The surface that this minibinder covers on nitrogen regulatory protein P-II, from an Acetobacteraceae bacterium, is formed mainly by two helices. Small and nonpolar side chains lie across it, with charged residues among them.

Target sequence: MKLLTTIFQAHQLDSVRTALIETGFSAMTVTSVRGAGVHKGTTATYRGAIYKDEFSDCIQIDLAIEAAQVEKAIEVIRTVISSEEDGVLWVRPLERFIHFHKR

Starting binder sequence: GEELLSREEIRRWAIEQARERAEAGLPYRVFRAVMRVRLKELAEENGLSEEEMEEIFREAMREFERVRREAERR

Predicted starting complex, target first:
């Protein structure tokens, strides 16, 4: 199992979430975060800080997915997020993944 | 059919998807991402060449755009 995390501007949430659901990634956690430097400005990146508008509203999505599904999820997210808009994505191994049953 | 879907069956599916999603108002970039991923899976599962897959993709995207233009006129 891998943990895929992606952060992008909040206005892209509906598009990213819909694309993920439509391609089989319906189990996700969505977190509202305040980010700096998610806008692609050289000033934000160059100054060692990620500030252009101080802070912007961003969304963090976490997917706990099988390793075989990682490339598919990356392709979906990359394709939906415009090259004109910033977004980041990273993948980490999950040492343990446990799903609790509901009764 | 059979255990494998033919190129034409996949093409028909893709065209139907394009029509349904365009009528539903799905954004172009969302449909593009979804169709690309699902077609790639179907092509691998059913032995379609990359060229066949790309042809079907282009047809689906053209149909999506056509239906969206018509829906916007209404």
């Amino acid at each position: 199992m891998k943990l895929l995390t992606t952060i992008f501007q909040a206005h892209q949430l509906d598009s990213v979430r819909t694309a993920l659901i439509e391609t089989g990634f319906s189990a996700m956690t969505v977190t509202s975060v305040r980010g700096a430097g998610v806008h692609k400005g050289t000033t934000a990146t160059y100054r060692g800080a990620i500030y252009k508008d101080e802070f912007s509203d961003c969304i963090q999505i976490d997917l706990a997915i099988e390793a075989a599904q990682v490339e598919k999820a990356i392709e979906v997210i990359r394709t939906v997020i415009s090259s004109e808009e910033d977004g980041v994505l990273w993948v980490r191994p999950l040492e343990r993944f446990i799903h609790f049953h509901k009764r | 059919g059979e255990e494998l879907l033919s190129r034409e069956e996949i093409r028909r599916w893709a065209i139907e998807q394009a029509r349904e999603r365009a009528e539903a108002g799905l954004p172009y970039r969302v449909f593009r991402a979804v169709m690309r991923v699902r077609l790639k899976e179907l092509a691998e599962e059913n032995g379609l060449s990359e060229e066949e897959m790309e042809e079907i993709f282009r047809e689906a995207m053209r149909e999506f755009e056509r239906v969206r233009r018509e829906a916007e006129r209404r």

The binder has three helices, and the second supplies most contacts. Its V30 and V34 rest around target A19, A33 lies against target T79, and V37 meets target T23, K72, E75 and V76. Binder R21 and E41 form salt bridges with target E22 and K72, respectively. All structures and outcomes here are computed, with each verdict drawn from a predicted interface rather than an experiment.

## Trial 1: positions 7, 17 and 36

With R7E/Q17K/R36L, the modelled interaction gets stronger. Binder positions 7 and 17 make no steady target contact before or after, while L36 now grazes target T79. Elsewhere, binder A33 gains contact with target V80, and binder K40 forms a salt bridge with target E75. Removing a positive charge near K40 may encourage that pairing, although no mutation is tested alone. The variant becomes the working design.

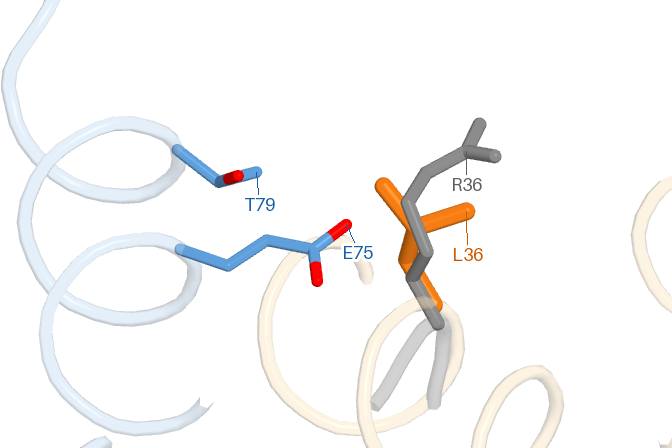
R36L with target E75 and T79, showing the old side chain in gray, the new one in orange and target residues in blue. Throughout, dashed lines are the polar contacts of just the one model drawn; the text goes by what most predictions agree on, which may be fewer bonds.

## Trial 2: positions 21, 26, 27 and 71

R21K/L26M/P27R/A71V strengthens the modelled interaction. Lysine keeps the salt bridge to target E22. In the binder's loop, M26 settles against E22, where leucine only brushed target T18, and R27 hydrogen-bonds to target S15, which proline's side chain cannot do. Binder position 71 stays out of contact. The added loop contacts plausibly help, and all four mutations are kept.

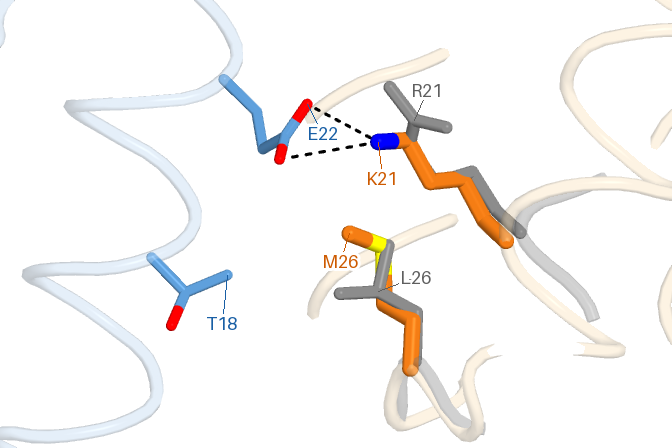
R21K and L26M beside target T18 and E22.

## Trial 3: positions 30, 33, 36 and 38

V30K/A33K/L36D/R38V makes the modelled interaction much weaker, and no reliable pose emerges. In the working design, binder V30 lies on target S15, T18 and A19, and binder A33 on target T79 and V80; positions 36 and 38 touch only lightly. Long, charged lysines probably fit poorly in these close, uncharged sites. The variant is dropped.

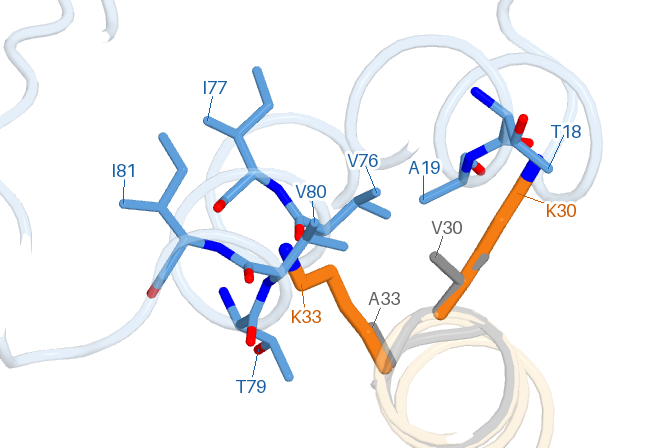
V30K and A33K laid onto the earlier pose, near target T18, A19, V76, T79 and V80.

## Trial 4: positions 26, 29, 37 and 40

After M26H/R29Q/V37Y/K40Y, the modelled interaction is far weaker, with no dependable placement. Tyrosine may be too large for the site that binder V37 fills between target T23 and V76, and at position 40 it cannot keep the salt bridge to target E75. The binder residues touching target E22, V80 and S82 from positions 26 and 29 change too, so the cause is unresolved. The working design stands.

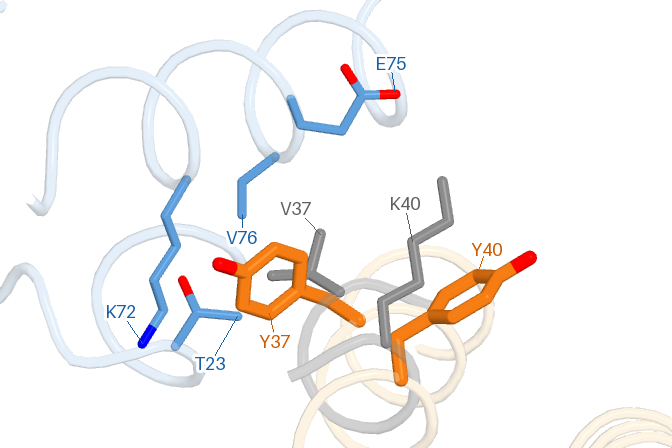
V37Y and K40Y with target T23, K72, E75 and V76.

## Trial 5: positions 30, 38 and 41

The modelled interaction weakens with V30L/R38W/E41D. Binder L30 touches the same residues as valine, D41 keeps the salt bridge to target K72, and W38 adds packing and a backbone hydrogen bond at target E22. Binder V37, however, loses contact with target E75. Bulkier side chains or the shorter acid may shift the helix, but the contacts do not settle this. None is retained.

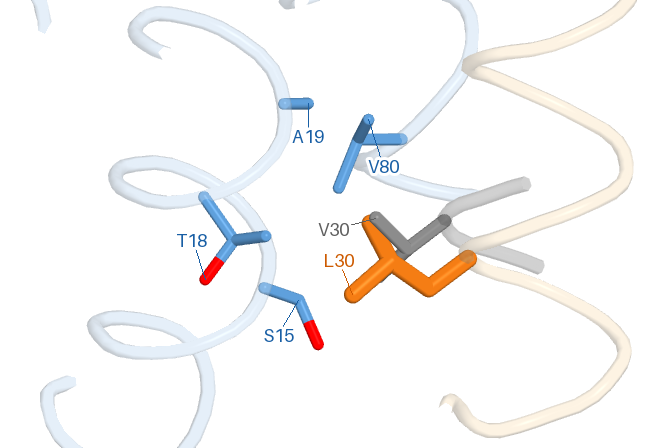
V30L against target S15, T18, A19 and V80.

## Trial 6: positions 4, 30, 32 and 38

L4R/V30A/R32L/R38L yields a stronger modelled interaction. Binder L32 and L38 pack against target T79 and T23, respectively, which the arginines only skimmed; leucine suits the methyl group of threonine. The smaller A30 retains only target S15, and position 4 remains out of contact.

Binder A33 trades target V80 for V76, and binder R29 gains a hydrogen bond to the backbone of target T79, while binder R27 loses its bond to S15. The helix appears to reseat itself, though no single mutation can be credited. This is the new working design.

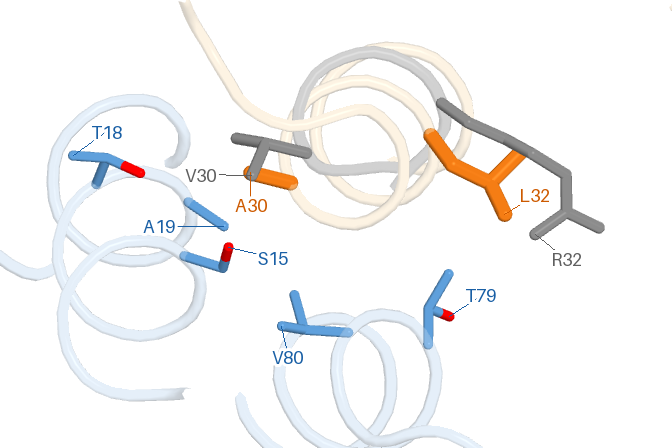
V30A and R32L with target S15, T18, A19, T79 and V80.

## Trial 7: positions 7 and 53

On adding E7V/M53R, the modelled interaction gets stronger. Neither binder position, in the first and third helices, steadily touches the target before or after, so contacts do not explain the gain. Both mutations are carried forward.

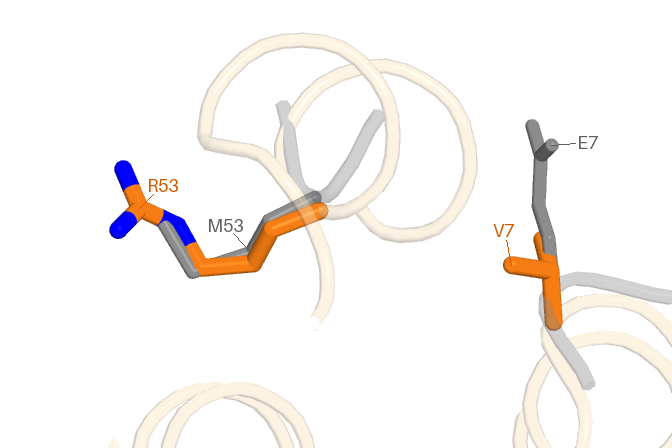
E7V and M53R, with no target residue close enough to draw.

## Trial 8: positions 21, 27, 38 and 41

K21F/R27L/L38M/E41D weakens the modelled interaction sharply, leaving the pose uncertain. Phenylalanine cannot replace binder K21's salt bridge to target E22, a likely cost. Binder L38's packing on target T23 and R27's faint contacts are also at stake. D41 still paired with target K72 in trial 5, so it need not break that bridge here. The set is discarded.

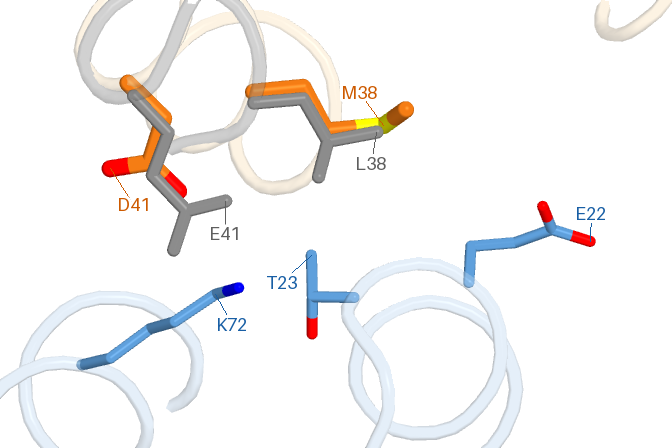
E41D and L38M near target E22, T23 and K72.

## Trial 9: positions 2, 5 and 62

E2N/L5Q/R62A leaves the modelled interaction essentially unchanged. These positions, in the binder's opening loop and third helix, have no steady target contact in either form. The working design is retained.

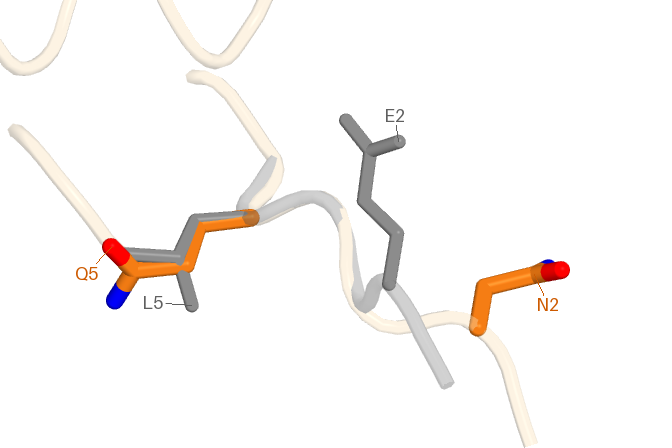
E2N and L5Q, with the old binder laid onto the new pose and no target residue close enough to draw.

## Trial 10: positions 32, 33, 37 and 40

A much weaker modelled interaction follows L32Q/A33Y/V37L/K40E, and the binder cannot be placed with confidence. Its A33 and V37 both lay against target V76, where larger side chains probably crowd the surface. Glutamine makes the contact with target T79 more polar, and binder E40 would repel target E75, lysine's former partner. Any of these could contribute, and none is kept.

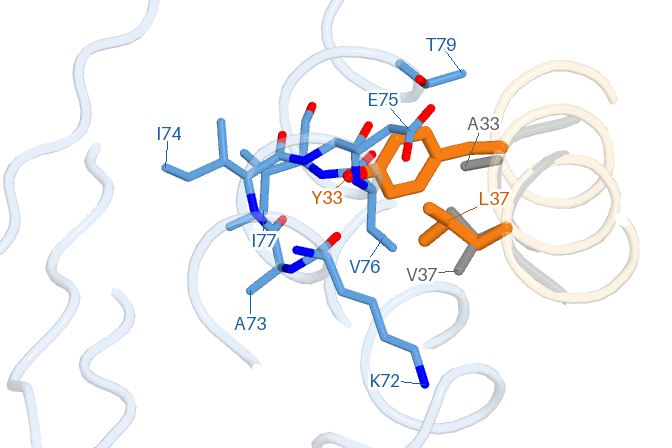
V37L and A33Y laid onto the earlier pose, near target K72, E75, V76 and T79.

## Trial 11: positions 1 and 52

With G1S/E52Q, the modelled interaction stays about the same. Neither the binder's first residue nor position 52 in its third helix engages the target, before or after. The mutations are not adopted.

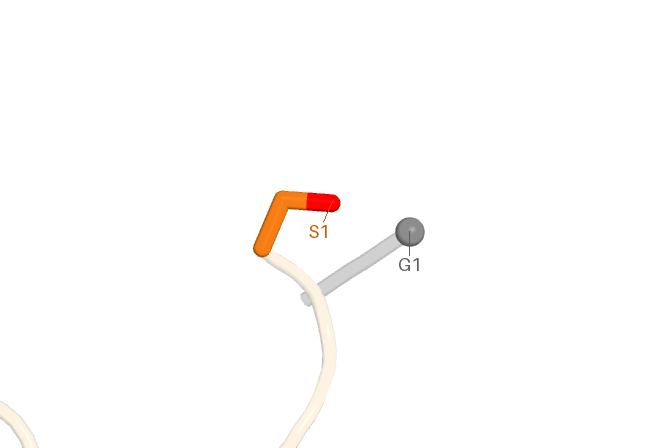
G1S, with the old binder laid onto the new pose and no target residue close enough to draw.

## Trial 12: positions 27, 29, 33 and 41

R27Y/R29L/A33L/E41W leaves the modelled interaction far weaker and without a convincing pose. Binder R27 made only glancing contacts, but R29 hydrogen-bonded to the backbone of target T79 and E41 paired with target K72. The replacements lack those charged groups, and leucine at 33 may again overfill the space beside target V76 and T79. The variant is set aside.

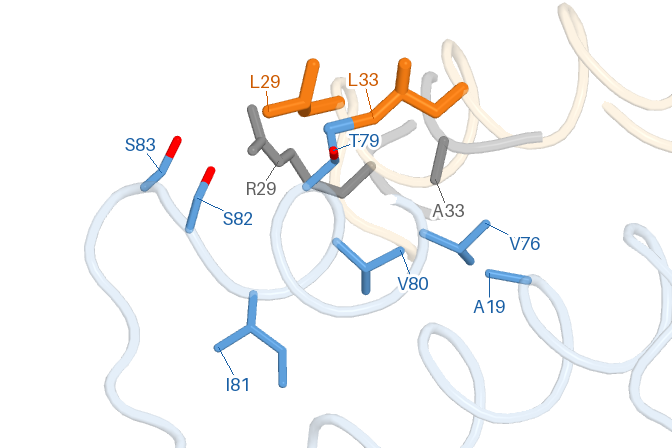
A33L and R29L near target A19, V76, T79, V80 and S82.

## Trial 13: positions 26, 30 and 38

The modelled interaction becomes much weaker with M26L/A30L/L38M, and no trustworthy pose remains. Binder M26 only brushed target T18 and E22, whereas A30 packed against target S15 and L38 against target T23. Leucine at 30 also featured in the milder loss of trial 5, suggesting limited room there, but the methionine at 38 could matter too. The working design stays.

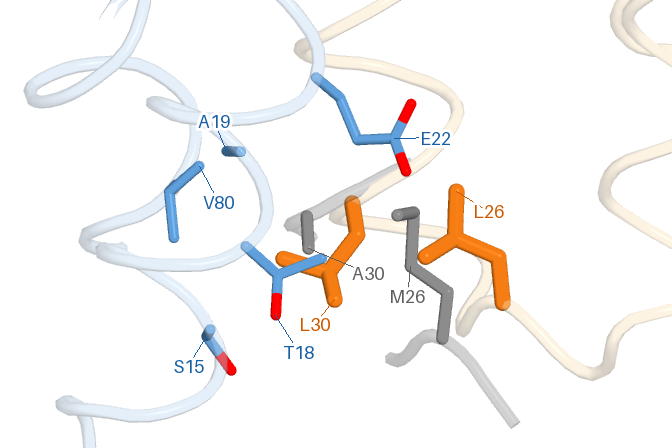
A30L and M26L with target S15, T18, A19, E22 and V80.

## Trial 14: positions 16 and 24

E16D/A24Q makes no appreciable difference to the modelled interaction. Both positions lie in the binder's first helix, and neither old nor new side chains hold a target contact. They are not carried forward.

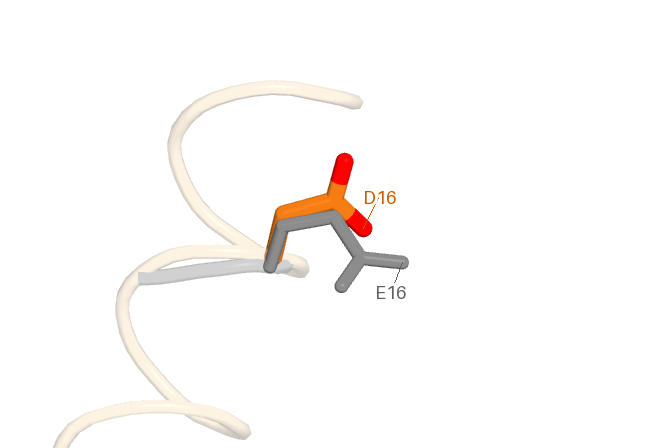
E16D, with no target residue close enough to draw.

## Trial 15: positions 17 and 21

With K17F/K21R, the modelled interaction gets weaker. Binder F17 grazes target E22 as lysine did, and R21 keeps the salt bridge but loses lysine's packing against it. Binder M26 gains packing on E22 and R27 pairs with target D14, yet the balance is unfavorable. Poorer fit at 21 or the loss of positive charge at 17 may be responsible. Both lysines stay.

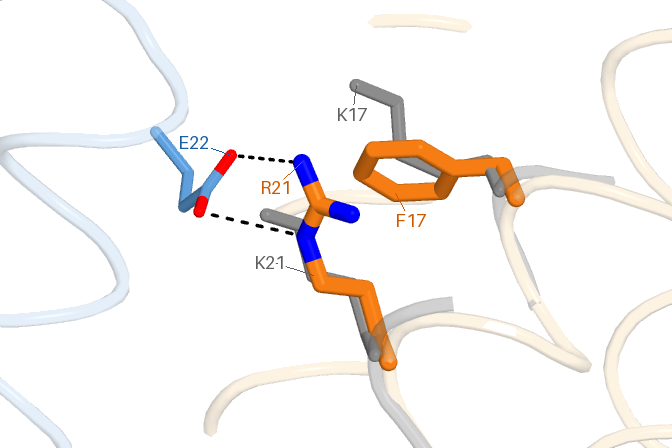
K21R and K17F beside target E22.

## Trial 16: positions 21 and 32

K21Y/L32I greatly weakens the modelled interaction, and the pose is no longer well defined. As in trial 8, an aromatic ring replaces the binder's charged partner for target E22. Isoleucine, branched nearer the backbone, may also fit target T79 less well than leucine. Neither mutation is kept.

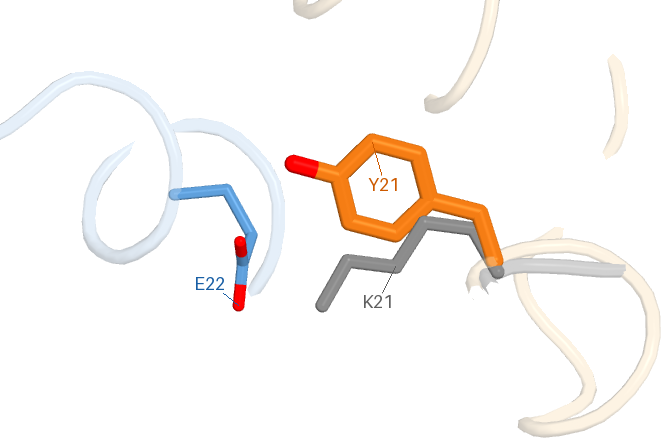
K21Y laid onto the earlier pose, beside target E22.

## The resulting design

The best design overall comes from trial 7 and combines the mutations of trials 1, 2, 6 and 7. Its modelled interaction is far stronger than that of the starting binder, and its interface is predicted with confidence.

Final binder sequence: GEERLSVEEIRRWAIEKAREKAEAGMRYRAFLAVMLVLLKELAEENGLSEEEREEIFREAMREFERVRREVERR

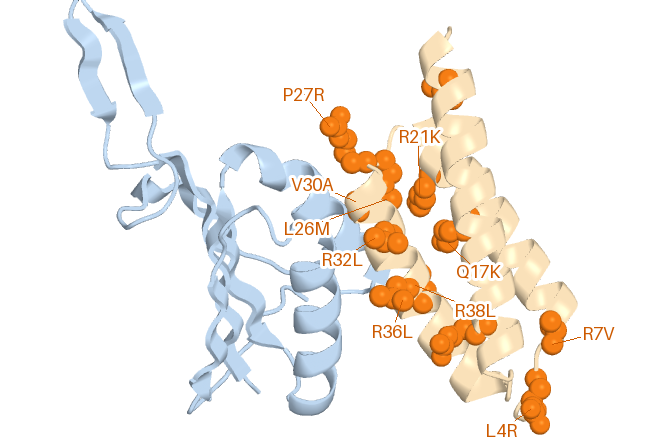
The whole final complex, with the target in pale blue, the binder in pale orange and side chains that differ from the start as orange spheres.

## What this target wants

The predictions favor compact, nonpolar side chains along the binder's second helix: A30 against target S15, A33 against V76 and T79, V34 against A19, E22 and T23, and V37 between T23 and the K72–V76 stretch. Binder leucines at 32 and 38 add packing on target T79 and T23.

Around this core, the models favor complementary charges, with binder K21 facing target E22, binder K40 facing target E75 and binder E41 facing target K72. Binder R29 adds a hydrogen bond to the target backbone.

The changes to avoid are larger side chains at binder positions 30, 33 and 37, aromatic rings at 21, and loss of the charges at 29, 40 and 41. Each accompanies a weaker predicted interaction, though always alongside other mutations, so these preferences remain inferences.